Design review of a minibinder against cyanobacterial ketohydroxyglutarate aldolase

The target was ketohydroxyglutarate aldolase from Cyanobacteriota, possibly a single domain of it: MSEVNLSVLVKDQYRERILEVVAALQADGMKVEQLMEQIGVIAGSIDSTKLAGIERIEGVSAVELAQGYQLEPPTSEIQ

The starting design was a 93-residue minibinder: GKKNSKSSSIRIFVNSIKREGRILYFLYVSVEDPELSDEEFIKELTELAEKIMPKLSPEMQILLIEMVERAKKLGIKKFLEENNAVYKEVPLQ

The site comprised a face of the target's sheet, including Ser7, Leu9, Met36 and Val41, and the stretch from Glu64 to Leu71. The binder's first strand paired with that stretch, Ile12 and Val14 making backbone hydrogen bonds to target Tyr69 and Gln67. Its other strands covered the sheet, and its first helix met target Tyr69 through Leu71. All structures and outcomes here were predicted computationally, not measured by experiment. Each step modified the incumbent, the best design up to that point.

The first step, R19K, changed a first-strand arginine that lay against target Leu9. The calculation had no real preference, and Arg19 stayed. Lysine kept the contact and added a salt bridge to target Asp12, which was apparently worth little.

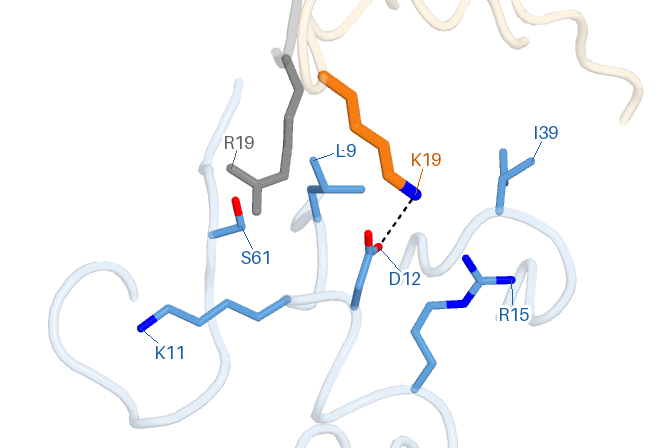
R19K near target Leu9 and Asp12, with the old side chain gray, the new one orange and target residues blue. The close-ups each come from a single predicted structure, whose polar contacts are dashed; the discussion ignores those that don't recur across predictions.

R19Y put an aromatic ring at the same position beside target Leu9. Predicted binding was about the same. Tyrosine also rested on Leu9, suggesting that several long side chains could supply this contact.

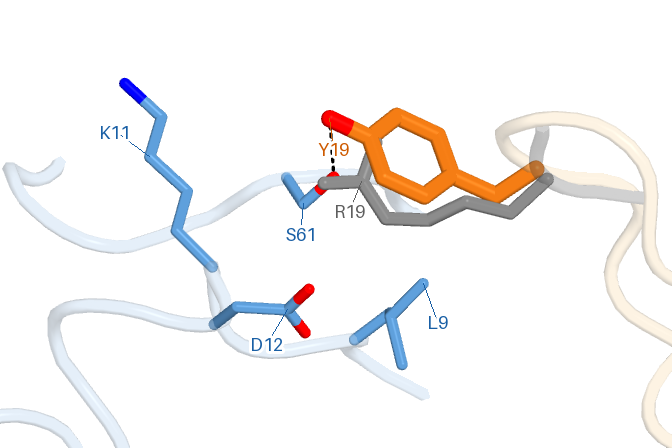
R19Y beside target Leu9 and Asp12.

S5Y enlarged a binder loop serine that had no steady contact with the target. The result was level with the incumbent. The tyrosine only grazed target Ser76, while binder Tyr87 lost its packing against target Gln38.

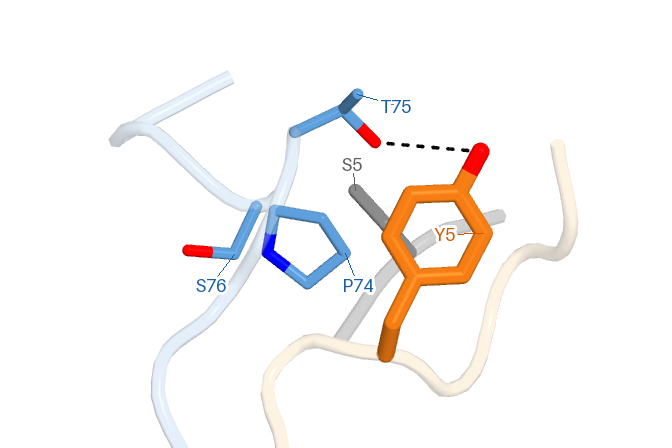
S5Y with target Pro74, Thr75 and Ser76.

R11M replaced a first-strand arginine that lay against target Gln70 and hydrogen-bonded to it. The substitution was neither favored nor disfavored. Methionine touched target Gly68 and Gln70, and binder Arg19 gained a hydrogen bond to the backbone of target Ile39, perhaps offsetting the lost bond.

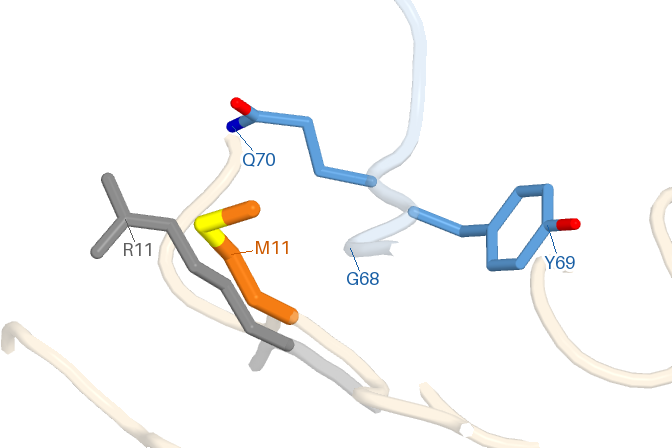
R11M alongside target Gly68, Tyr69 and Gln70.

The next step combined K6G, at a loop position without steady target contact, and I52W, at a first-helix position touching target Tyr69. The resulting design was expected to be a weaker binder and was dropped. Tryptophan kept that contact and added a hydrogen bond to the backbone of target Gln70, so the contacts did not explain the loss. Either its bulk or the glycine's flexibility could have been responsible.

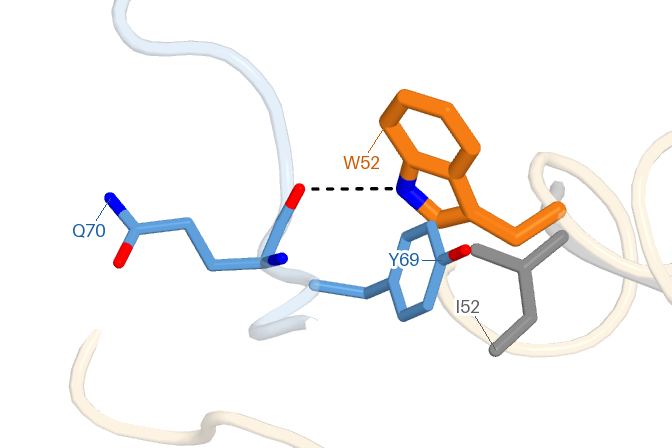
I52W next to target Tyr69 and Gln70.

F13Y added a hydroxyl to a first-strand ring resting on target Asn5 and Gly68. The calculation was indifferent, leaving the starting design in place. Tyrosine touched the same residues, and its hydroxyl apparently found no useful partner.

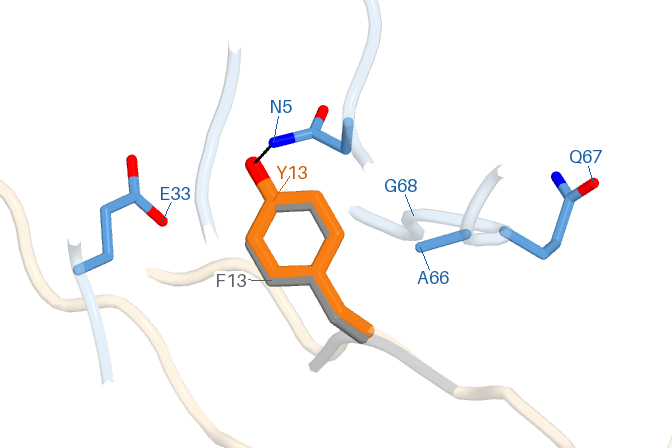
F13Y near target Asn5 and Gly68.

I17F enlarged a first-strand isoleucine that contacted target Leu9 and Glu64. This design was expected to be a stronger binder and became the incumbent. Phenylalanine retained both neighbors and also reached target Ser7, Val8, Val41, Ala62 and Val63, while binder Arg19 bonded to the backbone of target Ile39. The ring probably filled a largely nonpolar hollow that isoleucine had only partly occupied.

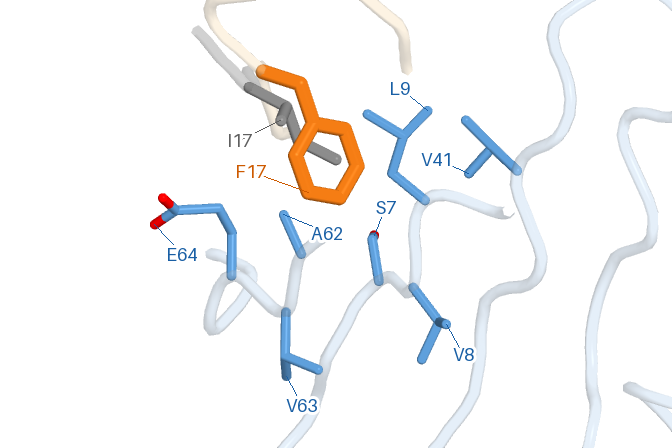
I17F among target Ser7, Leu9, Val41, Ala62 and Glu64.

S30T added a methyl group to a second-strand serine with no lasting target contact. The calculation favored it, and it was carried forward. Threonine made no steady contact either, so the interface offered no explanation. Its preference for strand geometry may have steadied the binder's sheet.

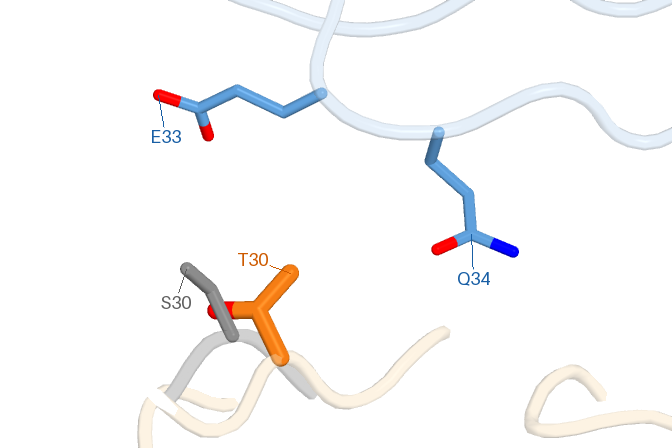
S30T with target Glu33 and Gln34.

N15M and Y28V came together. Binder Asn15, on the first strand, hydrogen-bonded to target Ser7 and the backbone of Glu64 and Leu65; binder Tyr28, on the second, covered target Gln34, Met36 and Ala43. The pair was strongly disfavored by the calculation. Methionine stayed among the same neighbors without the hydrogen bonds, valine reached only Met36, and binder Phe26 lost contact with target Ile39. Lost polar anchoring and lost packing may both have contributed.

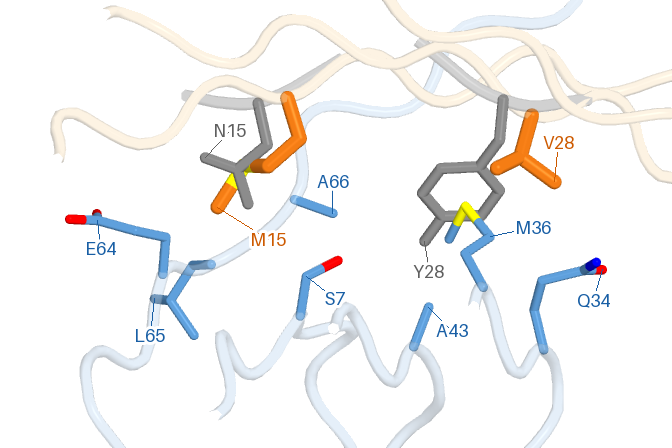
N15M and Y28V with target Ser7, Gln34, Met36 and Glu64.

F17Y added a hydroxyl to the ring seated among target Val8, Leu9, Val41 and their neighbors. A much weaker binder was expected, so Phe17 stayed. Tyrosine hydrogen-bonded to target Ser7 but lost Val8, Val41 and Val63, and binder Asn15 lost its bond to the backbone of target Glu64. Accommodating the hydroxyl probably pulled the ring out of its nonpolar seat.

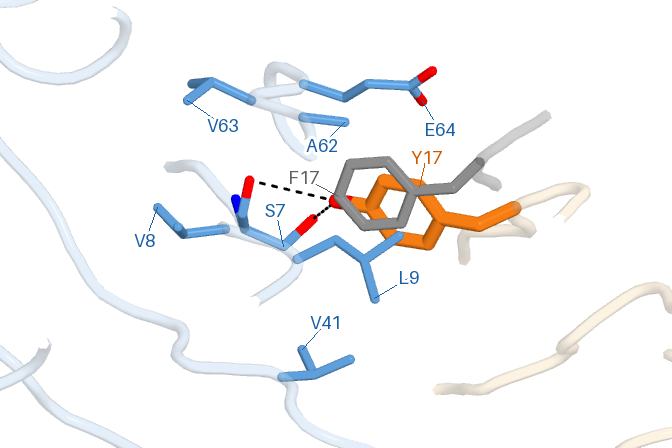
F17Y among target Ser7, Val8, Val41 and Val63.

F13V shrank the first-strand residue lying on target Asn5 and Gly68. It was favored by the calculation and joined the incumbent. Valine only brushed the target, but binder Arg11 traded its hydrogen bond to target Gln70 for a salt bridge with target Glu33, and binder Tyr28 gained packing and a hydrogen bond with that glutamate. Removing the ring plausibly let these neighbors close around Glu33.

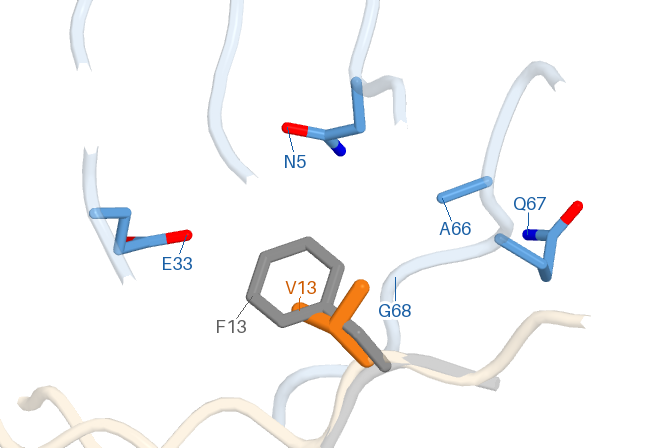
F13V near target Asn5, Glu33 and Gly68.

L24F enlarged a second-strand leucine resting on target Ile39. The calculation disfavored it, and leucine was retained. Phenylalanine found no further partner, while binder Phe17 lost target Ser7 and Val8, and binder Arg11 lost target Gln70. The extra bulk may have shifted how the sheets met.

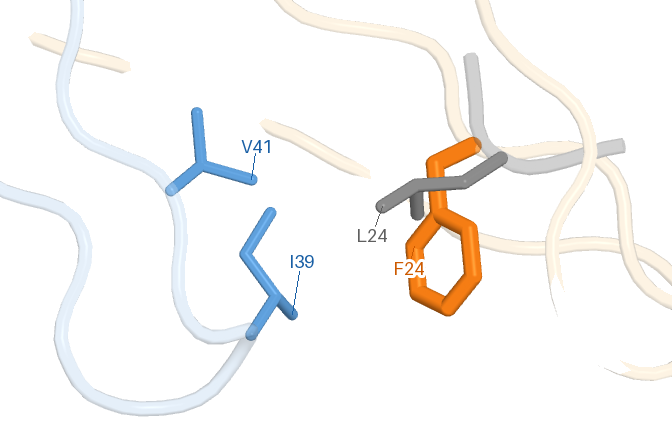
L24F beside target Ile39 and Val41.

R11N and E47F changed the arginine that paired with target Glu33 and touched Gln70, and a first-helix glutamate lying against target Leu71. Expected binding was essentially unchanged, and neither was kept. Asparagine touched Gln70 without the salt bridge, and phenylalanine remained on Leu71. The effects could have been small or could have cancelled.

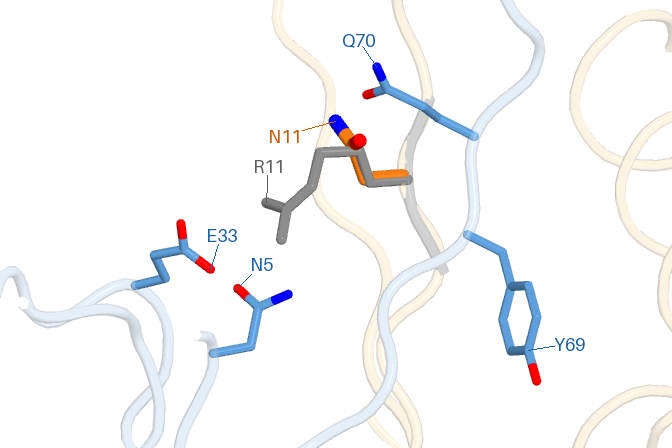
R11N with target Glu33 and Gln70.

R11N was then paired with N15Y, replacing both the partner of target Glu33 and the asparagine bonded to target Ser7, Glu64 and Leu65. This design was expected to be a far weaker binder. Binder Asn11 and Tyr15 bonded to the target backbone at Tyr69 and Leu6, respectively, but the original polar contacts vanished, and binder Phe17 lost target Val8, Ala62 and Val63. The bulky tyrosine seemed the likelier cause, although this step did not isolate it.

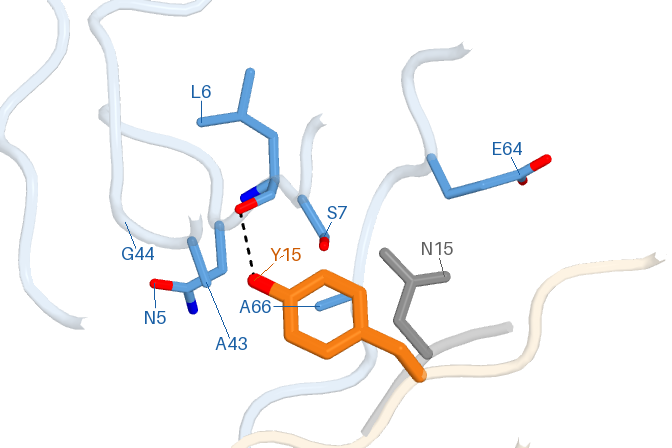
N15Y among target Leu6, Ser7, Ala43 and Ala66.

R11K and A85S altered the same arginine, still engaging target Glu33 and Gln70, and a third-strand alanine on target Met36. The calculation favored the pair, and both entered the incumbent. Lysine kept the salt bridge and exchanged the Gln70 contact for a hydrogen bond to target Asn5. Serine stayed on Met36, while binder Leu56 lost contact with target Tyr69. The new bond may have helped, but credit could not be divided between the substitutions.

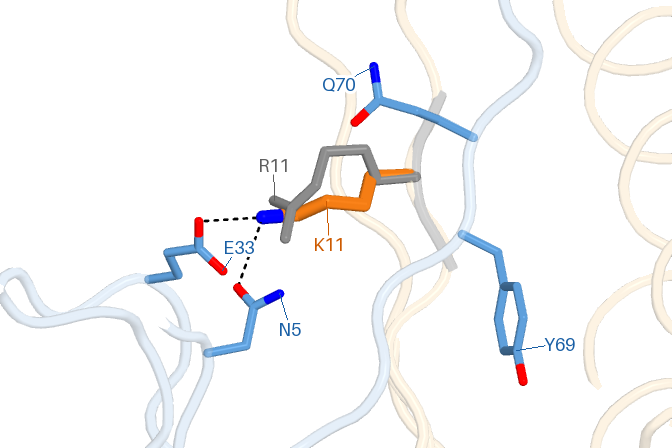
R11K near target Asn5, Glu33 and Gln70.

S8G removed a binder loop side chain that touched target Leu71. The calculation rated it about even, so Ser8 remained. Glycine gave up that contact and hydrogen-bonded through its backbone to target Gln70, apparently an equal trade.

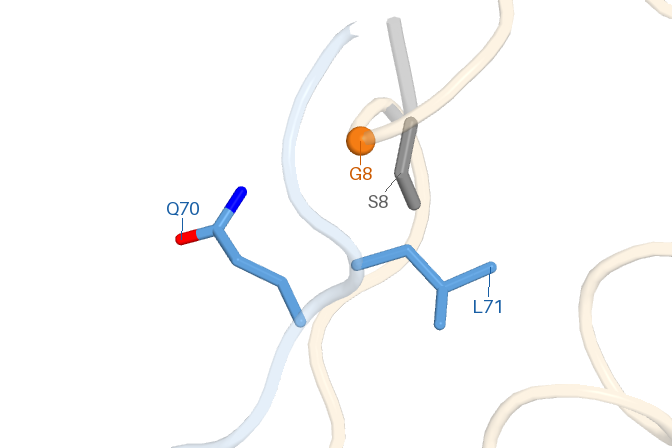
S8G beside target Gln70 and Leu71.

F26I replaced a second-strand ring spanning target Ser7, Met36, Ile39 and Val41. The design was expected to be neither a stronger nor a weaker binder, and Phe26 was kept. Isoleucine lost Ser7 but held the nonpolar partners. Binder Phe17 lost target Ser7, Val8 and Val41, perhaps balanced by gains elsewhere, such as binder Ser85 reaching target Gln34.

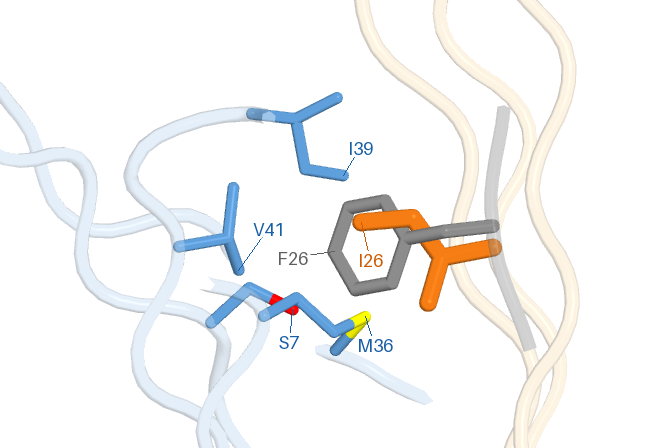
F26I with target Ser7, Met36, Ile39 and Val41.

N15L put a nonpolar residue of similar size in place of the asparagine bonded to target Ser7 and the backbone of Glu64 and Leu65. The calculation strongly disfavored it. Leucine touched target Glu64 and Ala66 without hydrogen bonds, and binder Phe17 lost target Val8, Ala62 and Val63. As a lone substitution, it gave the clearest sign that the amide anchored this part of the strand and helped seat Phe17.

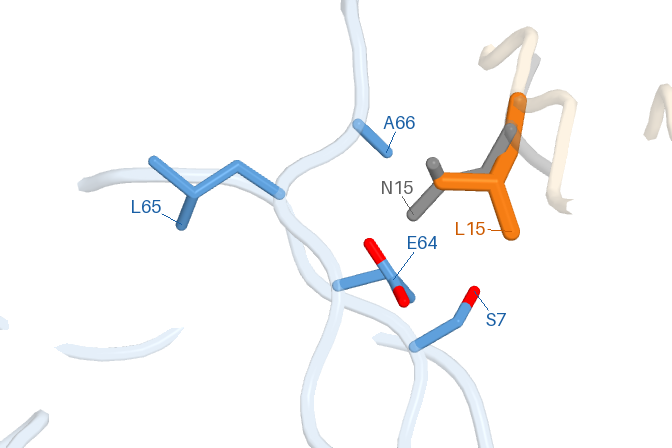
N15L among target Ser7, Glu64, Leu65 and Ala66.

The best design carried R11K, F13V, I17F, S30T and A85S. Its interface was predicted with confidence, and it was expected to be a much stronger binder than the start: GKKNSKSSSIKIVVNSFKREGRILYFLYVTVEDPELSDEEFIKELTELAEKIMPKLSPEMQILLIEMVERAKKLGIKKFLEENNSVYKEVPLQ

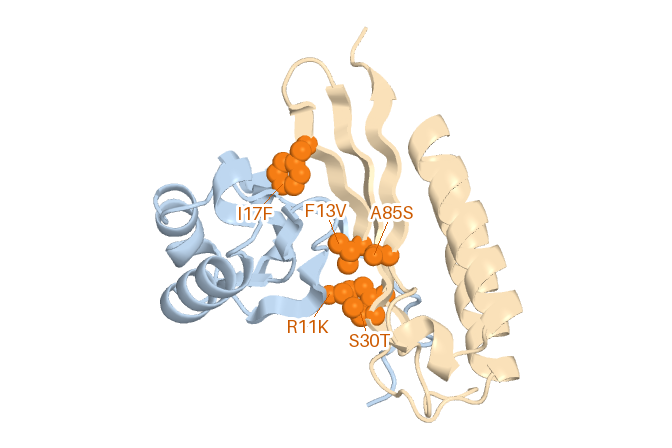
The final complex, with the target pale blue, the binder pale orange and side chains that differ from the start as orange spheres.

Overall, the predictions favored a binder strand paired with target Gln67 and Tyr69, carrying an asparagine at position 15 for target Ser7 and the nearby backbone, and a phenylalanine at 17 for the hollow around target Leu9 and Val41. They also favored a compact valine at binder position 13, with Lys11 and Tyr28 engaging target Glu33, and threonine at 30, although Lys11 was tested only together with Ser85. Binder Leu24, Phe26 and Tyr87 covered the patch around target Met36 and Ile39, while binder Leu48 and Ile52 covered target Tyr69. Binder positions 5, 8, 19 and 26 tolerated the substitutions tried. The calculations argued against nonpolar or aromatic residues at 15, a ring hydroxyl at 17, phenylalanine at 24, and K6G combined with I52W. An added hydrogen bond or salt bridge did not by itself mean stronger predicted binding.